A tyrosine set in a loop, near helices rich in lysine, marks this site on a winged helix DNA-binding domain-containing protein from Polynucleobacter. The binder is a nanobody, whose variable loops are CDR1, CDR2 and CDR3.

Target: MGNTYLRFFRLMSAINNPAFPTLDDTSRKILEVVSAEAYLSNRYLTVKQLIEMNALGSKANLHSRLLGLVESGYIKLVPQSDARYKDIIPTAKTKKYFDTLSKAIKKSLEA

Starting nanobody: QVQLQESGGGLVQAGGSLRLSCAASGNVNNFAFNGWYRQAPGKEREFVAAINFFDRLRYADSVKGRFTISRDNAKNTVYLQMNSLKPEDTAVYYCASENGRYWGQGTQVTVSS

The two are predicted to dock like this:
Amino acid sequence: MGNTYLRFFRLMSAINNPAFPTLDDTSRKILEVVSAEAYLSNRYLTVKQLIEMNALGSKANLHSRLLGLVESGYIKLVPQSDARYKDIIPTAKTKKYFDTLSKAIKKSLEA
Amino acid sequence: QVQLQESGGGLVQAGGSLRLSCAASGNVNNFAFNGWYRQAPGKEREFVAAINFFDRLRYADSVKGRFTISRDNAKNTVYLQMNSLKPEDTAVYYCASENGRYWGQGTQVTVSS
């Protein structure tokens, strides 16, 4: 079977992995964007930077989803030394979320 | 809000090994990634190695294969294992976190020929 993405999708589907958390599309995109910036650039996005990403959604919707991610324990909002800016810091829960996905991608590559 | 303390520096002969430690204290819940930098006398501070919150490893070309960075999250400590040391590795080694926002005081590493 040569399509890694379809194998990965099946492995992570609710039918085959019901314990894996289900996030709405916008919340997942926020986690992806924040975590990719931390992983690739060693930087945390600020709340202002995130909610101004029009491609992800309206400012109000992004802010609401961001607060939901705080409440669910995926991120923390931490003021910078300039308190006008808050960093979006992924928690261990977010790391586990992406580690689980990464393991599934790796498994999808195996024969 | 985070304090970093290096340890493990010293004098060692070329070809030898040292392990540096960087212990973090204070508001450690925000301690996401750590890097090692070094500064030889009369030179600018240079990057050595880094590990971020998602375990992405980065090394300067001059230390690849000889140095290994690792982390013990239970102890809030980052380690730099330095093997096959050379006189050009002689420097003060600094631990930094959060993209250079917090720095330790430095630990001297001296490699004699």

All structures and changes in binding here are predictions, not measurements. Numbering is sequential along each chain, with no antibody scheme, and every replacement is in the binder.

## Round 1

What does N30→D do in CDR1?

Result: It is predicted to be neutral, so the starting design stays. Neither version settles into a definite position on the target, leaving no contacts to compare.

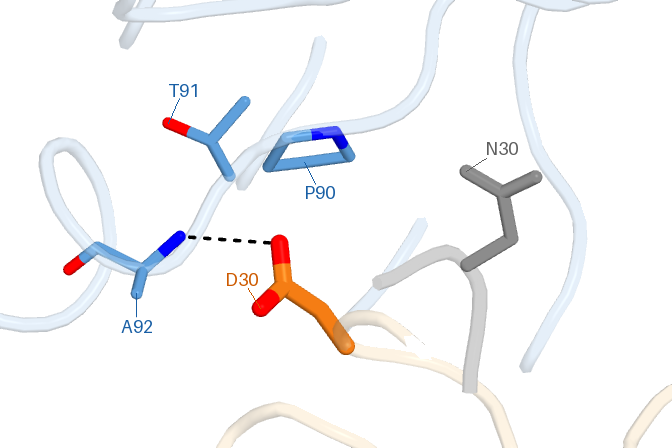
N30→D near target P90, T91 and A92, with the old side chain gray, the new one orange and target residues blue. The close-ups each come from a single predicted structure, whose polar contacts are dashed; a bond that most other predictions lack is treated as absent in the text.

## Round 2

How does F33→R in CDR1 fare with F53→L and R56→D in CDR2?

Result: The variant underperforms the start in silico and is dropped. It also lacks a reliable placement, so contacts cannot explain the loss.

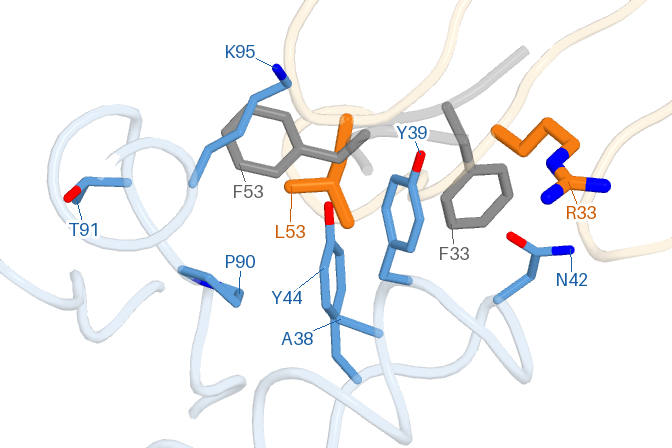
F53→L and F33→R, with target Y39, Y44, P90 and K95.

## Round 3

What about N29→D and A32→G in CDR1, together with F53→V?

Result: This is computed to be favorable and becomes the best design so far. The nanobody now has a defined position, with its V53 against target P90, A92 and K95. Binder D29 grazes target A92 and K93, while G32 skims Y44 and I89 through T91. Smaller side chains may let the loops approach, though no replacement can be credited alone.

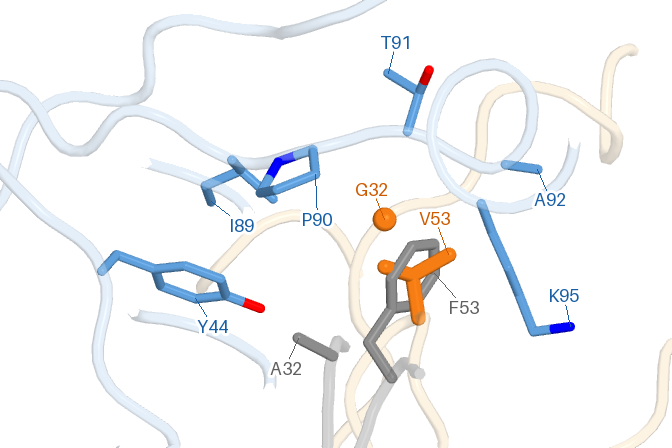
F53→V and A32→G, with target Y44, P90, A92 and K95.

## Round 4

What follows from F31→S, G32→M and V53→L?

Result: The set is predicted to be deleterious. Binder F31 had brushed target A92, but now the whole placement is uncertain. Added bulk at 32 and 53 may crowd the surface around target P90.

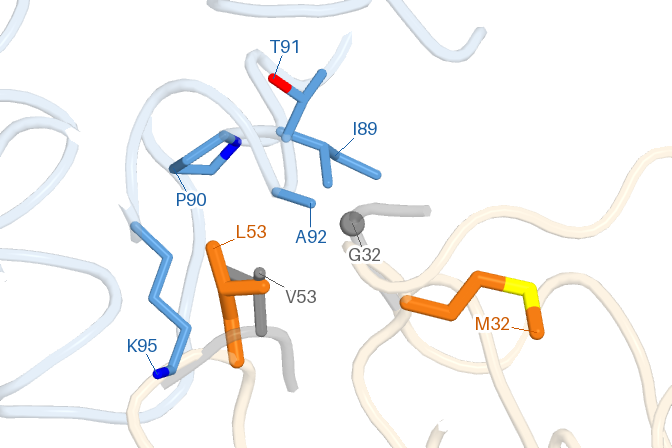
V53→L and G32→M, with target I89, P90, A92 and K95.

## Round 5

How do N30→T, F54→L and L57→F perform?

Result: They underperform badly in silico, with no dependable placement. Binder F54 had nestled among target S35, A38, Y39, P90 and K95, and the L57 backbone had hydrogen-bonded to target N42. Losing the ring at 54 is a plausible cause.

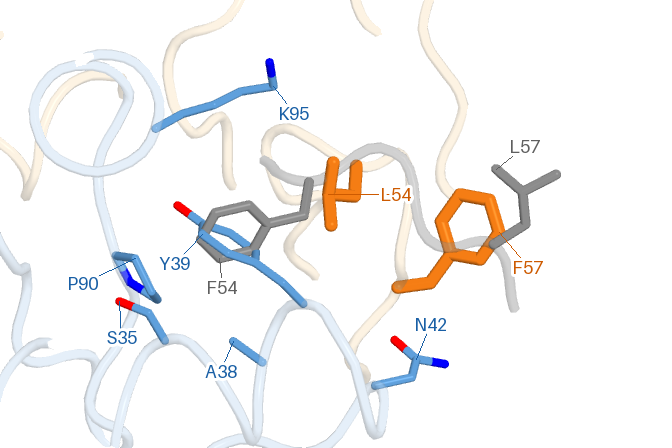
F54→L and L57→F, with target S35, Y39, N42 and K95.

## Round 6

What happens with two tyrosines, F33→Y and R56→Y?

Result: The pair is computed to be strongly unfavorable. Binder F33 had rested on target Y44, while R56 lay against Y39 and N42 and hydrogen-bonded to the Y39 backbone. No clear interface remains, and either tyrosine could be responsible.

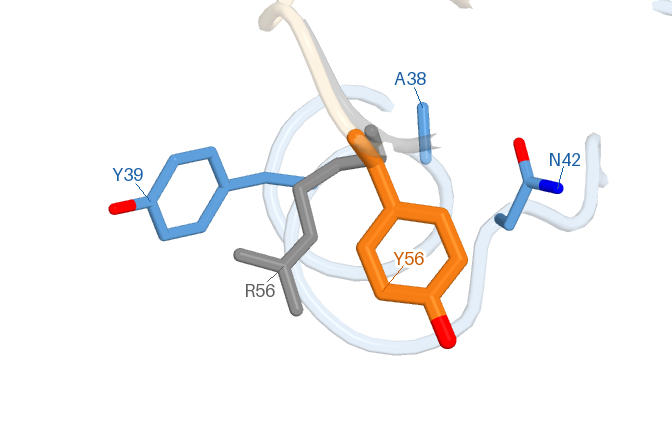
R56→Y, with target A38, Y39 and N42.

## Round 7

What if R56→S accompanies E98→I and R101→K in CDR3?

Result: The predicted effect is neutral, and nothing is kept. Binder S56 still hydrogen-bonds to the target Y39 backbone and adds bonds to N42, although L57 loses its own. I98 gives up the salt bridge to target K76, and K101 loses a faint contact with L77. Gains and losses may cancel.

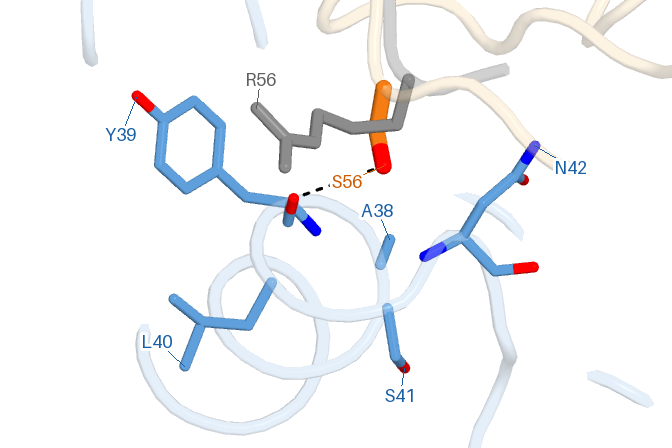
R56→S, with target A38 through N42.

## Round 8

What does R56→G do alone?

Result: It is predicted to be highly deleterious, and the nanobody no longer docks convincingly. Arginine and serine can both engage target Y39 and N42 through a side chain. Glycine has none, and may also loosen the loop.

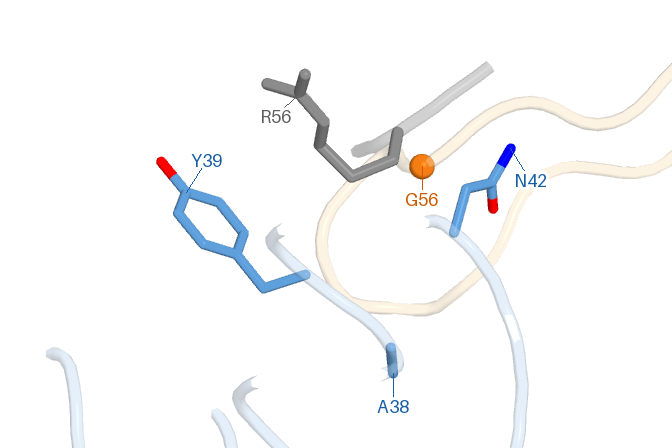
R56→G, with target A38, Y39 and N42.

## Round 9

How do G32→A and E98→L compare with the best design so far?

Result: They come out level in silico and are not adopted. The nanobody shifts, with A32 grazing target I89 and L98 trading the K76 salt bridge for packing on Y44 and I89. CDR2 loses contacts with target K95 and N42, perhaps offsetting that packing.

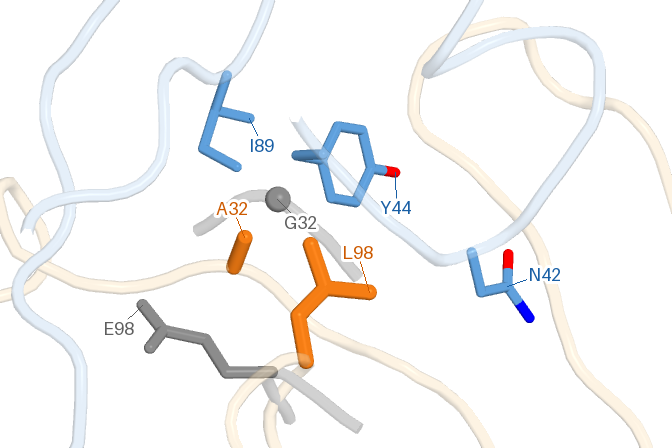
E98→L and G32→A, with target N42, Y44 and I89.

## Round 10

What comes of F54→L with R58→L?

Result: This is computed to be very unfavorable, leaving the interface undefined. Binder R58 had only brushed target N42, so suspicion again falls on 54, where leucine may not match the ring's broad contact around target Y39.

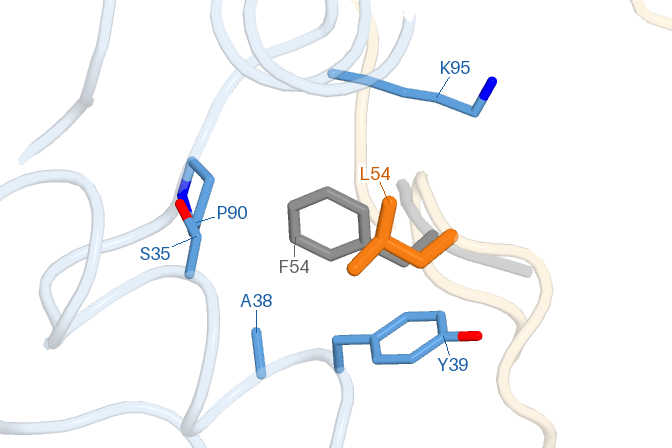
F54→L, with target S35, A38, Y39, P90 and K95.

## Round 11

What about G32→V, N52→P and R101→I?

Result: The trio underperforms by a wide margin in silico and finds no settled position. Binder N52 had hydrogen-bonded to target N42 and the A38 backbone, which proline's side chain cannot do. Valine may also crowd position 32.

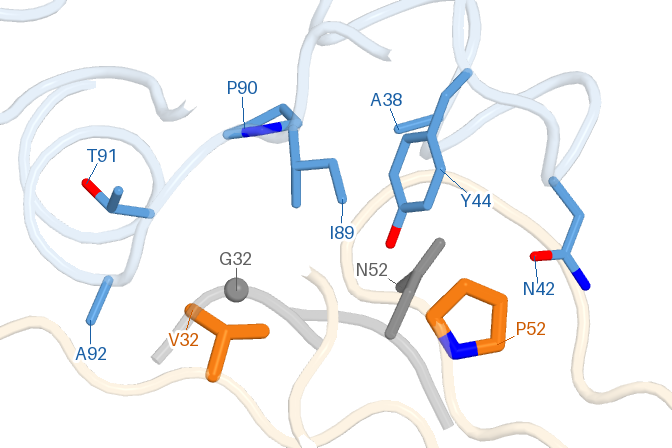
G32→V and N52→P, with target A38, N42, Y44 and P90.

## Round 12

How do D29→V, V53→W and R56→S fare?

Result: They are predicted to be severely deleterious, with no trustworthy placement. Serine at 56 is tolerated in round 7, so the likelier causes are tryptophan's bulk against target P90 and K95, or the lost acid near K93.

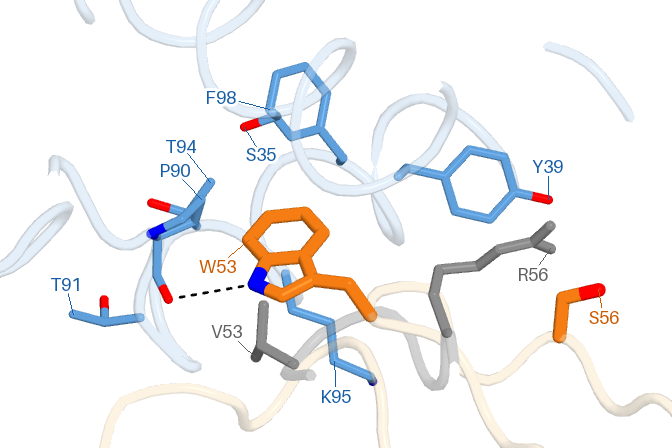
V53→W and R56→S, with target Y39, P90, K95 and F98.

## Round 13

What does F54→R do by itself?

Result: It is computed to be highly unfavorable, and the docking becomes uncertain. This isolates the importance of binder F54. Arginine probably fits the ring's niche poorly, and brings positive charge toward target K95.

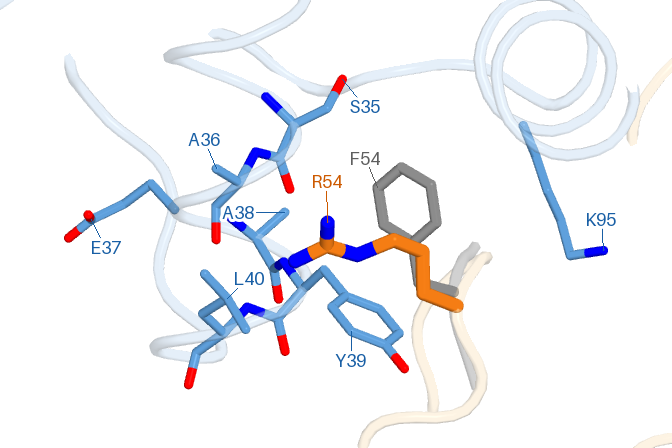
F54→R, with target S35, A38, Y39 and K95.

## Round 14

What happens with N30→D, F31→M and N99→D?

Result: The combination outperforms the round 3 design in silico and is carried forward. Binder D99 exchanges a hydrogen bond to target D87 for a salt bridge with K76 and packing on V78. Light CDR1 contacts become backbone hydrogen bonds, from D30 to target K76 and from M31 to A92, while D29 gains a salt bridge with target K96. Acids plausibly suit these lysines, though N30→D alone makes no clear difference to the starting design.

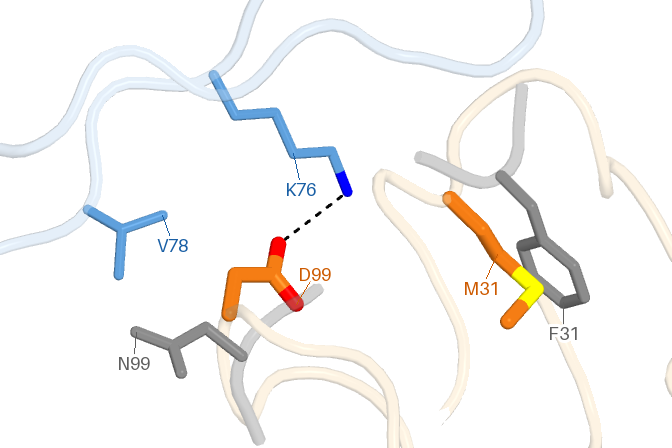
N99→D and F31→M, with target K76 and V78.

## Round 15

What is the effect of V53→I, R56→L and Y102→W?

Result: It is predicted to be strongly deleterious, and the defined interface disappears. Leucine cannot supply the side-chain hydrogen bond to target Y39, and isoleucine may overfill the space by P90 and A92. Binder Y102 had no lasting contact to lose.

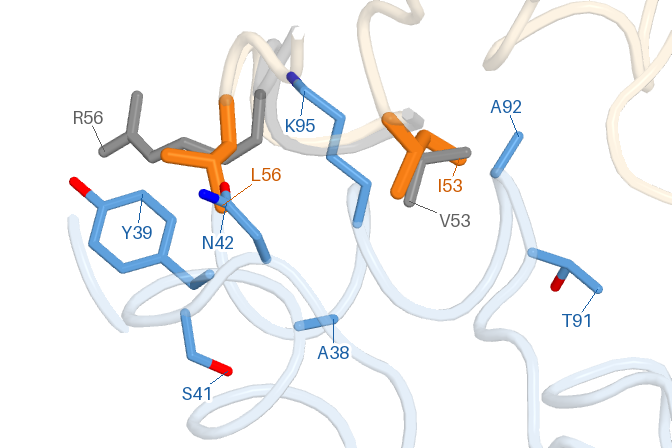
V53→I and R56→L, with target Y39, N42, A92 and K95.

## Round 16

How do L57→P and R101→I perform?

Result: The pair is predicted to be beneficial, and both are kept. Binder P57 preserves the backbone hydrogen bond to target N42 and may stiffen CDR2. I101 makes no steady contact but removes a positive charge beside target K76, possibly easing repulsion. Binder E98 now forms a salt bridge with that lysine and D29 gains a backbone bond to target A92, while D99 leaves V78.

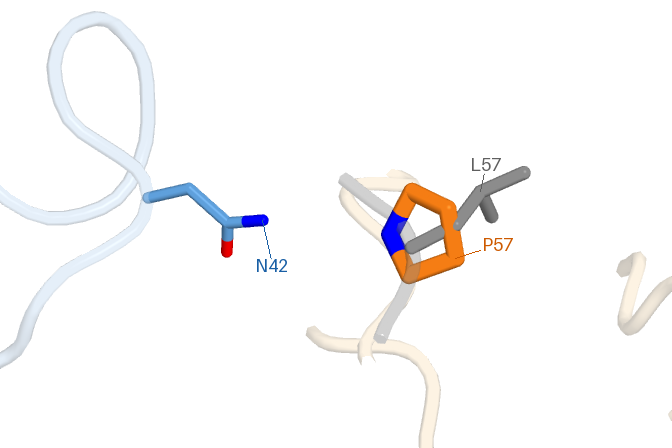
L57→P, with target N42.

## Round 17

What does F33→G do alone?

Result: It is computed to be strongly favorable, giving a new best design so far. The phenylalanine had pressed against target Y44 and I89, whereas glycine merely grazes I89. Binder E98 leaves target K76 to pack against and hydrogen-bond with Y44, and binder D99 adds packing on K76. The ring may have been blocking a better partner for Y44.

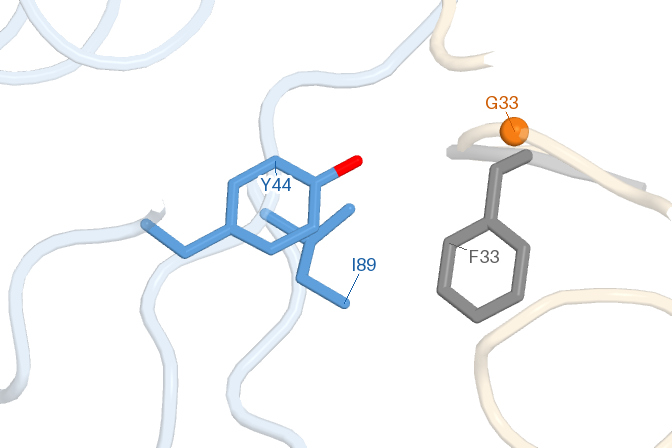
F33→G, with target Y44 and I89.

## Round 18

What about G33→N with V53→F?

Result: This variant underperforms heavily in silico and has no clear placement. Asparagine may intrude on the space beside target Y44, and phenylalanine is probably too large for valine's seat at P90 and A92. Their effects cannot be separated.

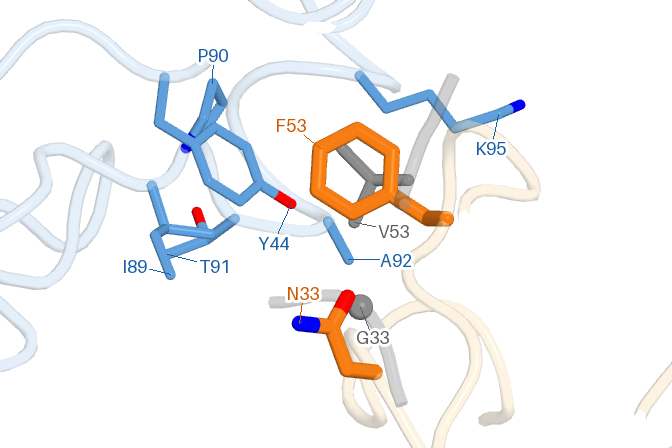
V53→F and G33→N, with target Y44, I89, P90 and K95.

The best design overall comes from round 17 and far outperforms the start in silico, with a well-defined predicted interface. It carries N29→D, N30→D, F31→M, A32→G, F33→G, F53→V, L57→P, N99→D and R101→I.

Final nanobody: QVQLQESGGGLVQAGGSLRLSCAASGNVDDMGGNGWYRQAPGKEREFVAAINVFDRPRYADSVKGRFTISRDNAKNTVYLQMNSLKPEDTAVYYCASEDGIYWGQGTQVTVSS

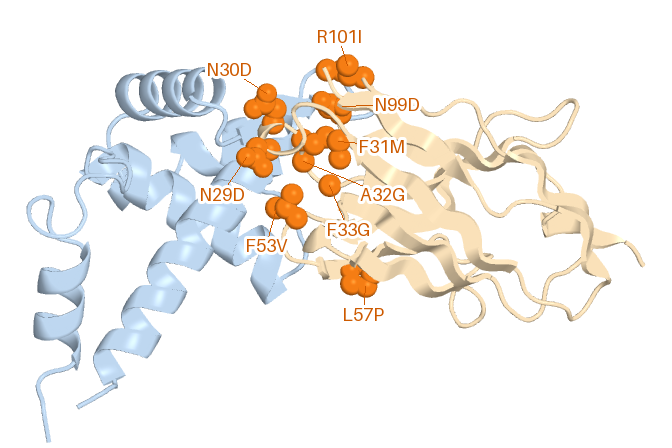
The final complex, with the target pale blue, the binder pale orange and side chains that differ from the start as orange spheres.

What, then, does this target want from a binder? The predictions favor a hydrophobic center in CDR2, with phenylalanine at 54 against the target helix bearing Y39, and a compact valine at 53 against P90, A92 and K95. Beside it, they favor hydrogen-bonding side chains at 52 and 56 for the target backbone at A38 and Y39, while the backbone at 57 holds target N42.

Around that center, they favor acids at binder 29 and 99 facing target K96 and K76, and CDR1 backbone bonds to A92 and K93. Position 32 appears to suit a small residue, and glycine at 33 seems to let binder E98 reach target Y44.

The clearest things to avoid are arginine at 54 and glycine at 56. On evidence from combined replacements, the predictions also disfavor leucine at 54, anything larger than valine at 53, and positive charge beside target K76.